An arginine, charged at its tip and nonpolar along its stem, stood beside a hydrophobic patch on the target, a DUF86 domain-containing protein from Blastochloris. The binder modelled against this largely helical site was a 124-residue nanobody (VHH). Every statement about binding here was drawn from computed structures, and nothing was measured.

Target sequence: MSGRTTVDFLTDARDHCLMLADRARDVAPAAFAVDEVRLQSAIYCVLVIGEAMNRVPKEVRTLVPEVAWEPAIAMRNRLVHAYWLADPEIVFRVAADDAPKLAGQLDRLILRLS

Starting binder sequence: QVKLEESGGGLVQAGGSLRLSCAASERFWGYPTMAWFRQAPGAEREFVAVINWNGRRTYYADSVKGRFTISRDNAKVTVYLQMNNLKREDTAVYFCAVSLIGLLSGDPEEYDYWGQGTQVTVSS

Predicted starting complex, target first:
Amino acid sequence: MSGRTTVDFLTDARDHCLMLADRARDVAPAAFAVDEVRLQSAIYCVLVIGEAMNRVPKEVRTLVPEVAWEPAIAMRNRLVHAYWLADPEIVFRVAADDAPKLAGQLDRLILRLS
Amino acid sequence: QVKLEESGGGLVQAGGSLRLSCAASERFWGYPTMAWFRQAPGAEREFVAVINWNGRRTYYADSVKGRFTISRDNAKVTVYLQMNNLKREDTAVYFCAVSLIGLLSGDPEEYDYWGQGTQVTVSS
């Protein structure tokens, strides 16, 4: 039993965005693509982020509609059933570009709700 | 929910040109693969062109190579198809498609979102 709050879910998503960004830091895309452990860890982060964001009430999402709620949830839903088809370049782009942006957005939302 | 909206179709004479656009209602993560397919009356939906996240890798069906050019504008979340030297056999409904995680593919089963289609009719 977790007794999980909206801030808990947002914190999970934010923390995994930071971990995901770390997986792409200081590594070339080609090296990322062949590093099985790093890639699997990145995919895991995407799954956690999307699940945690899906648990956030829609009322809260409307406070920051510019956040990529649907894209993150959709990617998680796709990967659950087809992670072996994931293009490592797409995962790298999410880790390098989308994850850091989302982490900052979520951090600010957490502060507003705390 | 993400919506894809094609535009730019119409009636054009053989040898003419059209430019199709397809805009997404929301941005995607990772700049996913985008593609164009087409379907003539009574035929199967067929691959036309596909483009990767940064536009540097493109693939075309043999029937359109040298005549069609796919491009994208990631800031507008839009994919384009420039169609030159149109032929009567290019007459079809043209669909844009997005694959959230897939590699470059001509297989319609690999695509997650589809537009409603825009009619292209090439006369005489």
């Amino acid at each position: 039993m977790s007794g999980r709050t909206t801030v808990d879910f947002l914190t999970d998503a934010r923390d995994h965005c930071l971990m995901l960004a770390d997986r792409a830091r200081d590594v070339a895309p080609a090296a990322f693509a062949v590093d099985e452990v790093r890639l699997q860890s990145a995919i895991y982060c995407v799954l956690v982020i999307g699940e945690a964001m899906n648990r956030v009430p829609k009322e809260v999402r409307t406070l920051v509609p510019e956040v990529a709620w649907e894209p993150a949830i959709a990617m998680r839903n796709r990967l659950v059933h087809a992670y072996w088809l994931a293009d490592p370049e797409i995962v790298f782009r999410v880790a390098a570009d989308d994850a850091p942006k989302l982490a900052g957005q979520l951090d600010r939302l957490i502060l507003r709700l705390s | 929910q993400v919506k894809l909206e094609e535009s730019g179709g119409g009636l054009v004479q053989a040898g003419g040109s059209l430019r199709l656009s397809c805009a997404a209602s929301e941005r995607f993560w990772g700049y996913p693969t985008m593609a164009w397919f087409r379907q003539a009356p009574g035929a199967e939906r067929e691959f036309v062109a596909v483009i990767n996240w940064n536009g540097r890798r493109t693939y075309y069906a043999d029937s359109v190579k040298g005549r069609f050019t796919i491009s994208r504008d990631n800031a507008k979340v839009t994919v384009y198809l420039q169609m030159n030297n149109l032929k009567r056999e290019d007459t079809a409904v043209y669909f844009c498609a997005v694959s959230l995680i897939g590699l470059l593919s001509g297989d319609p089963e690999e695509y997650d979102y589809w537009g409603q289609g825009t009619q292209v009719t090439v006369s005489s």

Numbering ran sequentially along each chain and followed no antibody scheme. That arginine, target R78, formed a salt bridge with binder D112 in CDR3. Nearby, binder I101 lay against target M75, R78, L79, A82 and A86. In CDR1, binder W29 covered target P71, A72, M75, V94, D98 and L102, while W53 in CDR2 met target E89 and R93. Each design was made by editing the running best, initially the starting binder, and was compared with it.

## Design 1: G106R

G106R made no appreciable difference to predicted binding. Neither the glycine nor the arginine at this CDR3 position held a steady contact with the target, so the added charge apparently had no partner. The edit was not kept.

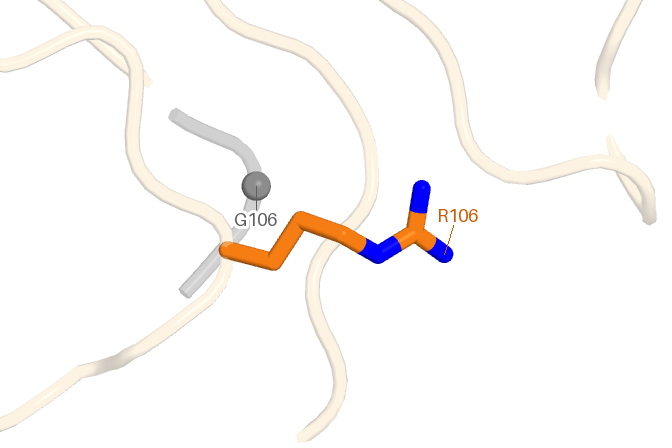
G106R is shown with the old side chain in gray and the new in orange; target residues, blue in the close-ups, were too distant to draw here. The close-ups each come from a single predicted structure, whose polar contacts are dashed; the discussion ignores those that don't recur across predictions.

## Design 2: G102E

With G102E, the binder was predicted to bind worse. Its CDR3 glycine had only grazed target L85, D87 and I90, and the variant could not be placed reliably. A carboxylate may have been ill suited to a spot bordered by hydrophobic side chains and an aspartate.

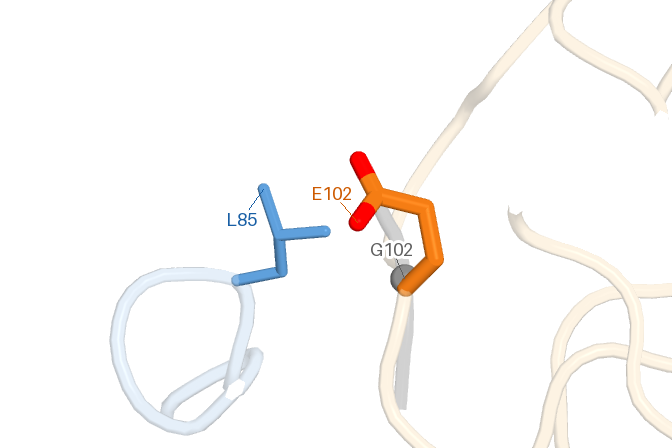
G102E is shown with target L85.

## Design 3: G30V

G30V was computed to be strongly unfavorable. The backbone of this CDR1 glycine had hydrogen-bonded to target D98, and no dependable complex emerged with valine. A side chain could have crowded the target helix or prevented a backbone shape that glycine adopts easily.

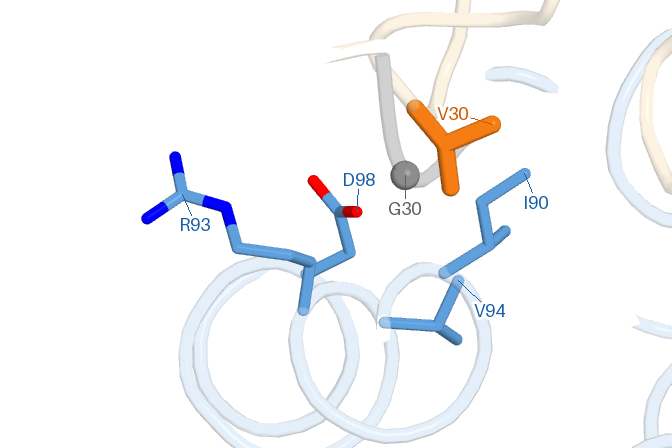
G30V is shown with target I90, R93, V94 and D98.

## Design 4: G102V

The G102V design was predicted to bind about as well as the running best. Where glycine had skimmed target L85, D87 and I90, valine rested against L85. A compact nonpolar group suited that leucine chemically, but the contact brought no clear gain and the edit was dropped.

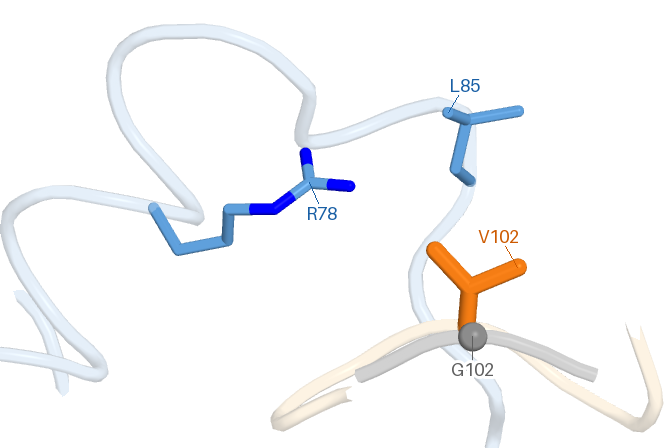
G102V is shown with target R78 and L85.

## Design 5: I101V

Shortening a CDR3 side chain through I101V was computed to be unfavorable. The isoleucine had nestled among target M75, R78, L79, A82 and A86, with a backbone-to-backbone hydrogen bond to D87. The variant's placement was uncertain, but valine, one carbon smaller, probably filled this hydrophobic patch less completely.

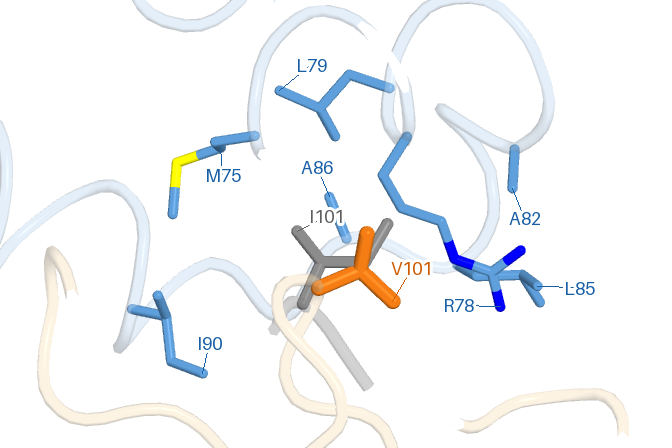
I101V is shown with target M75, R78, L79, A82, L85, A86 and I90.

## Design 6: G30Y/N52R/L100Q/G102Y

Together, G30Y/N52R/L100Q/G102Y gave a design predicted to bind much worse. Binder G30 had bonded to target D98 and L100 had leaned on A74, while N52 in CDR2 lay at the fringe of E89 and G102 at that of L85, D87 and I90. No reliable arrangement was found. The loss of G30 was a plausible contributor, given design 3, but the effects could not be separated.

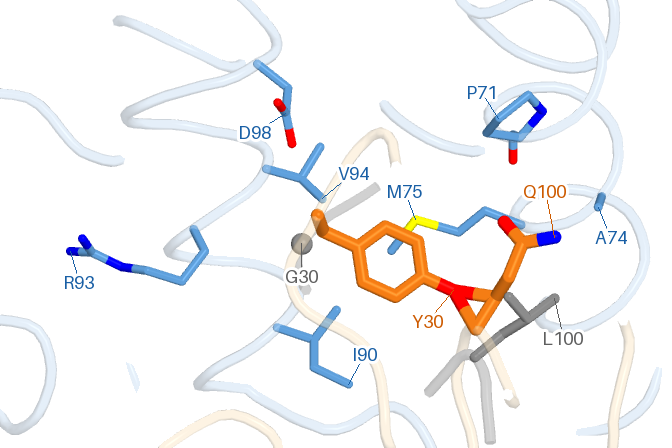
G30Y and L100Q are shown with target P71, A74, M75, I90, R93, V94 and D98.

## Design 7: D112W

D112W yielded a binder predicted to bind worse. The CDR3 aspartate had lain against target R78 and formed a salt bridge with it. Tryptophan can stack on arginine but cannot balance its charge, which may explain the loss, although the new complex was too uncertain to inspect.

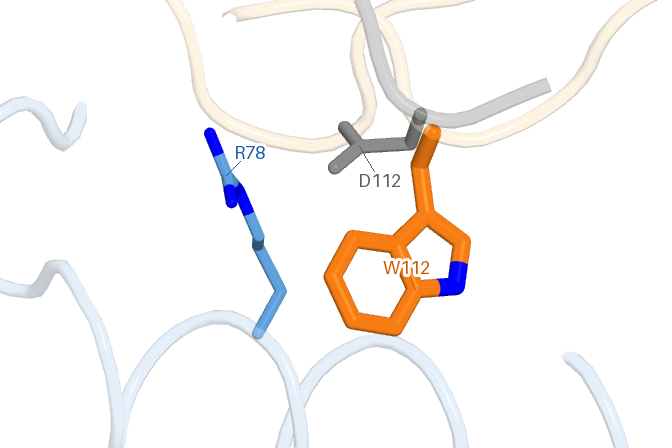
D112W is shown with target R78.

## Design 8: G102Y

Tested alone, G102Y was computed to be unfavorable. Glycine's light contact with target L85, D87 and I90 gave way to an unresolved binding mode. Since valine had been tolerated in this part of CDR3, the aromatic ring may have needed more room than was available.

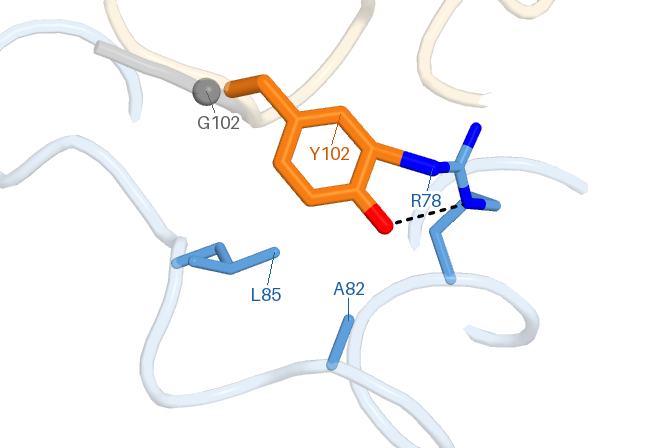
G102Y is shown with target R78, A82 and L85.

## Design 9: G102M

The binder carrying G102M was predicted to bind worse. Methionine might have complemented target L85 and I90, which the glycine had just reached, yet no trustworthy complex resulted. Taken with glutamate, tyrosine and valine, this suggested that side-chain length limited the position even when the chemistry was nonpolar.

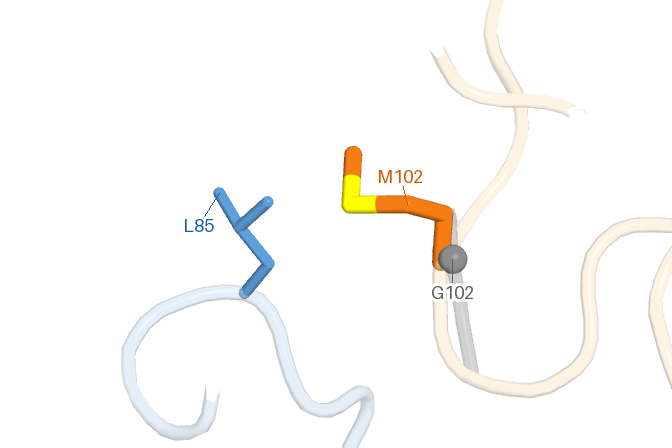
G102M is shown with target L85.

## Design 10: P32Q

P32Q, in CDR1, was computed to be unfavorable. The proline had made only glancing contact with target I90, too little to explain the result, and the variant had no well-defined placement. Proline may have helped hold the shape of the loop bearing binder W29 and G30.

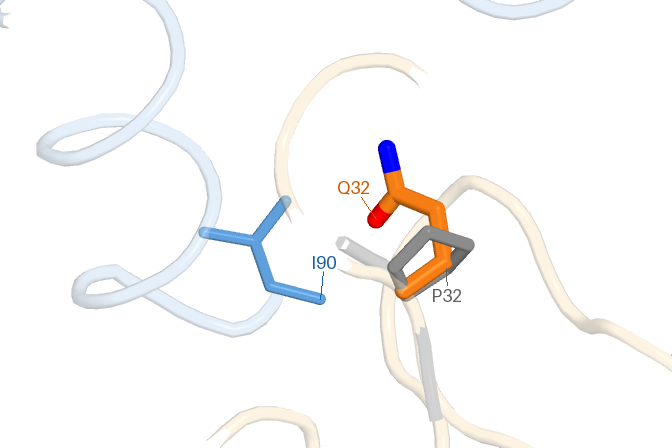
P32Q is shown with target I90.

## Design 11: E26W/I101P/G102A/D112S

The combination E26W/I101P/G102A/D112S was predicted to bind far worse. Binder E26 in CDR1 had only brushed target E70 and P71, and G102 was similarly peripheral. However, proline at 101 removed both the isoleucine side chain and a backbone hydrogen-bond donor near target D87, while serine at 112 removed the charge facing R78. The complex was unresolved, and no edit could be singled out.

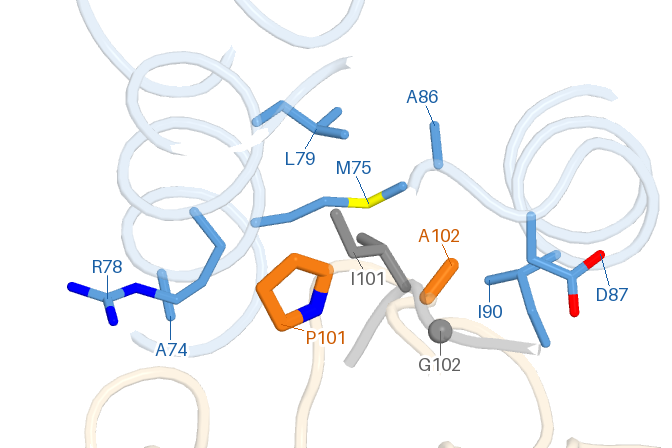
I101P and G102A are shown with target A74, M75, R78, L79, A86, D87 and I90.

## Design 12: Y31H/L100P/L103F/Y113R

Y31H/L100P/L103F/Y113R was computed to be highly unfavorable. In CDR3, L100 had rested on target A74 and L103 on D87, while Y113 had grazed A74; Y31 in CDR1 had just reached target D97. The variant could not be positioned with confidence. A proline beside binder I101 might have distorted the loop, though the other edits could also have contributed.

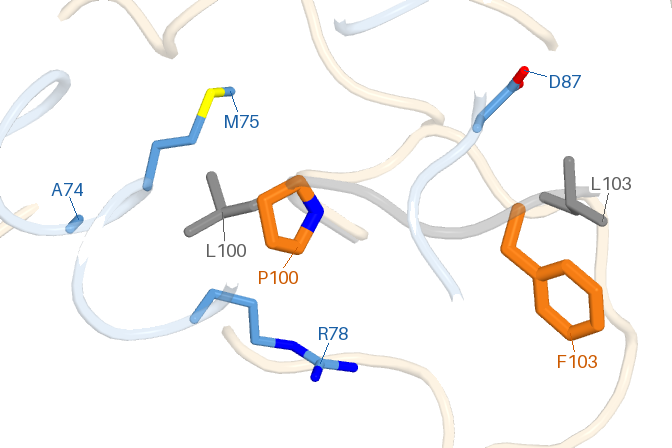
L103F and L100P are shown with target A74, M75, R78 and D87, with the variant overlaid on the earlier design's pose.

## Design 13: W53S

With W53S, the design was predicted to bind much better. The CDR2 tryptophan had hydrogen-bonded to target E89 and lain against R93. Serine retained only a packing contact with E89, and binder Y31 now met R93. Removing the large ring may have let the tyrosine settle against that arginine. This design became the running best.

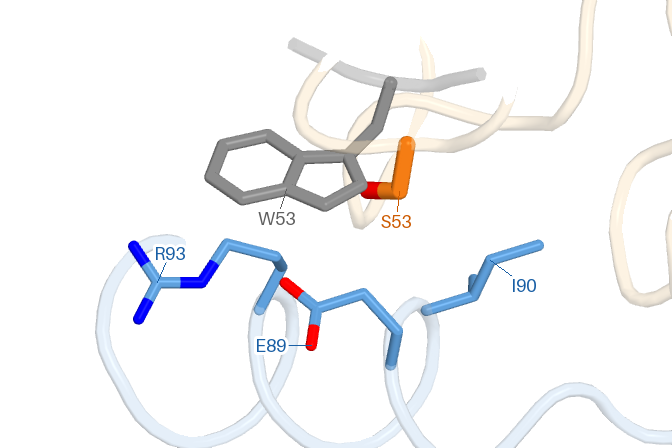
W53S is shown with target E89, I90 and R93.

## Design 14: G30S

G30S left the binder predicted to bind far worse. The glycine's backbone hydrogen bond to target D98 could not be traced in the poorly defined complex. Because small, polar serine fared as badly as valine had, the position probably required glycine's lack of a side chain or its backbone freedom.

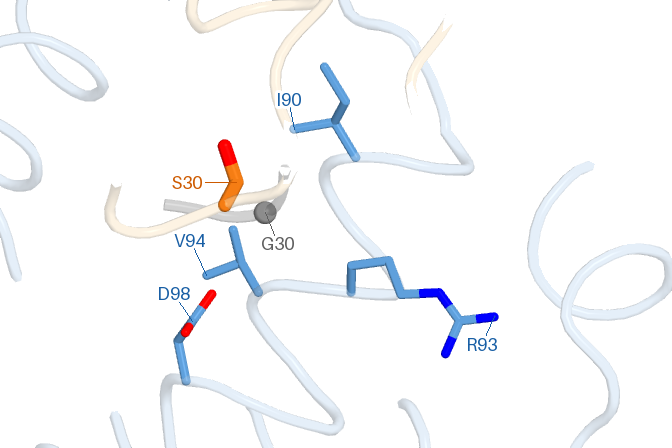
G30S is shown with target I90, R93, V94 and D98.

## Design 15: E109L

The computed effect of E109L was essentially neutral. Glutamate and leucine alike only skirted target R78, suggesting that the charge at this CDR3 position contributed little, unlike that of binder D112. The edit was not carried forward.

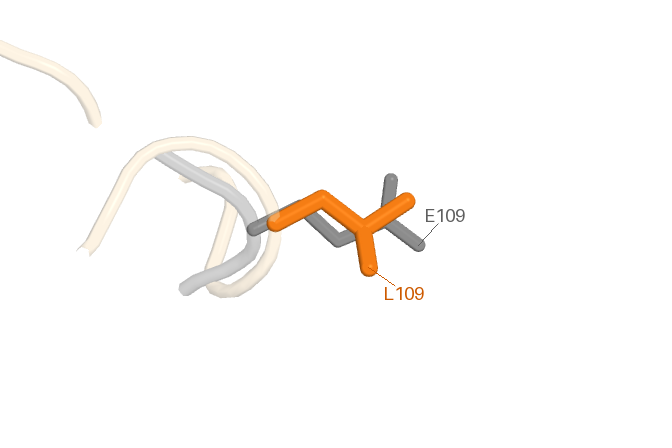
E109L is shown, with no target residue near enough to draw.

## Design 16: S53Y

S53Y was computed to be strongly unfavorable. Serine had contacted target E89, whereas tyrosine lay against both E89 and R93, and binder I101 picked up contact with target M75. These additions did not explain the loss. As with the original tryptophan, a ring at 53 may have competed with binder Y31 for space around R93.

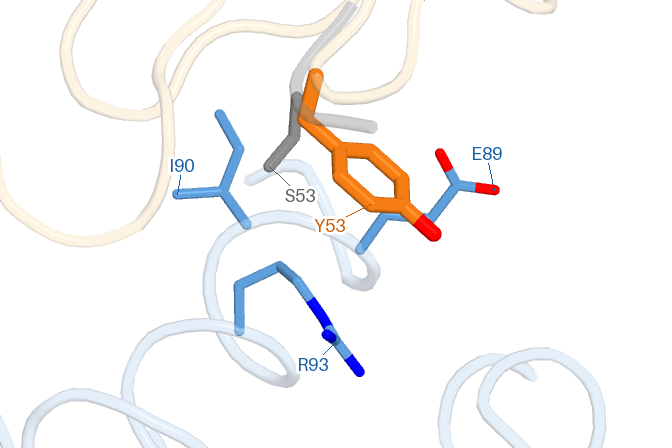
S53Y is shown with target E89, I90 and R93.

## Design 17: S99N

The S99N design was predicted to bind better and became the running best. This CDR3 residue stayed marginal, grazing target I90 as serine and R78 as asparagine. Elsewhere, binder V2 gained a backbone hydrogen bond to target E70 and Y113 settled against it, although binder E26 brought a like charge close. Binder S53 and L103 lost their packing with target E89 and D87, respectively. The benefit therefore seemed indirect, perhaps from a small shift of the binder toward E70.

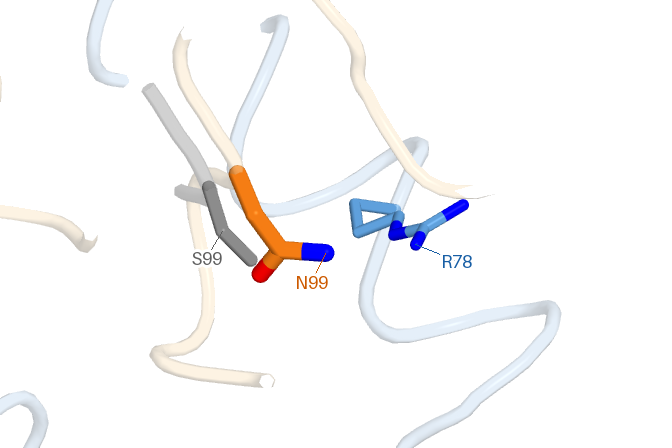
S99N is shown with target R78.

## Design 18: Y31I/S53W/R56E/E109S

Y31I/S53W/R56E/E109S was computed to be favorable, and all four edits were kept. Binder I31 lay against target R93 as tyrosine had. Serine 53 had only skimmed target E89 and I90, whereas the restored tryptophan hydrogen-bonded to E89 and covered R93. Neither position 56 in CDR2 nor 109 had a steady target contact before or after. Binder R57 gained a salt bridge with target D87, while R27 lost one with D98 and Y113 no longer packed against E70. The smaller residue at 31 may have made room for tryptophan, but no variant isolated that effect.

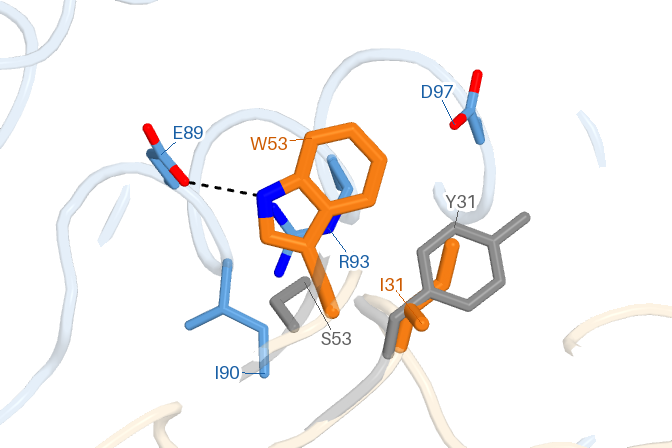
S53W and Y31I are shown with target E89, I90, R93 and D97.

## The final design and the target's preferences

Design 18 was the overall best, with a confidently modelled interface, and was predicted to bind far better than the starting binder. It carried Y31I/R56E/S99N/E109S, position 53 having returned to tryptophan.

Final binder sequence: QVKLEESGGGLVQAGGSLRLSCAASERFWGIPTMAWFRQAPGAEREFVAVINWNGERTYYADSVKGRFTISRDNAKVTVYLQMNNLKREDTAVYFCAVNLIGLLSGDPSEYDYWGQGTQVTVSS

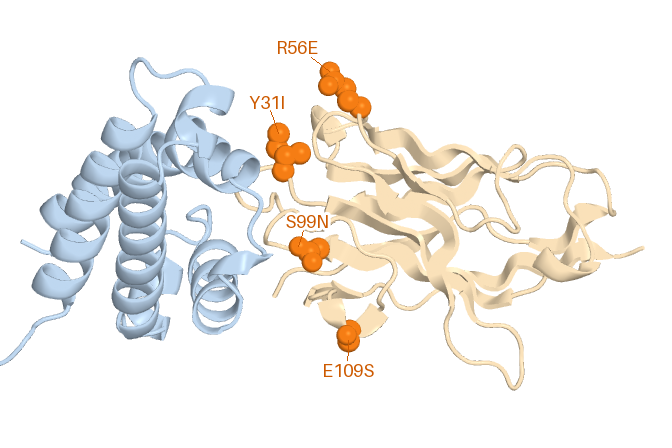
The whole final complex is shown with the target in pale blue, the binder in pale orange and side chains that differ from the start as orange spheres.

The predictions favored hydrophobic anchors in CDR1 and CDR3. Binder W29, though never varied, spread its ring over the target patch around P71, M75 and V94. Beside it, glycine was preferred at 30, its backbone bonding to target R93 and D98 in the final model. Position 101 favored isoleucine over valine, filling the space by target R78, L79, L85 and A86 while pairing its backbone with D87.

Around these anchors, the models favored complementary polar groups. Target R78 was met by the acidic binder residues D112 and E110, and target D87 by binder R57. Target E70 took hydrogen bonds from binder Y113 and the N-terminal backbone. Of these side chains, only D112 was edited alone. Near target E89 and R93, positions 31 and 53 appeared best chosen as a pair, with tyrosine accompanying serine or isoleucine accompanying tryptophan.

The predictions argued against adding a side chain at binder position 30, replacing P32 with glutamine, shortening I101, placing long or bulky residues at 102, losing the acid at 112, and combining aromatic rings at 31 and 53.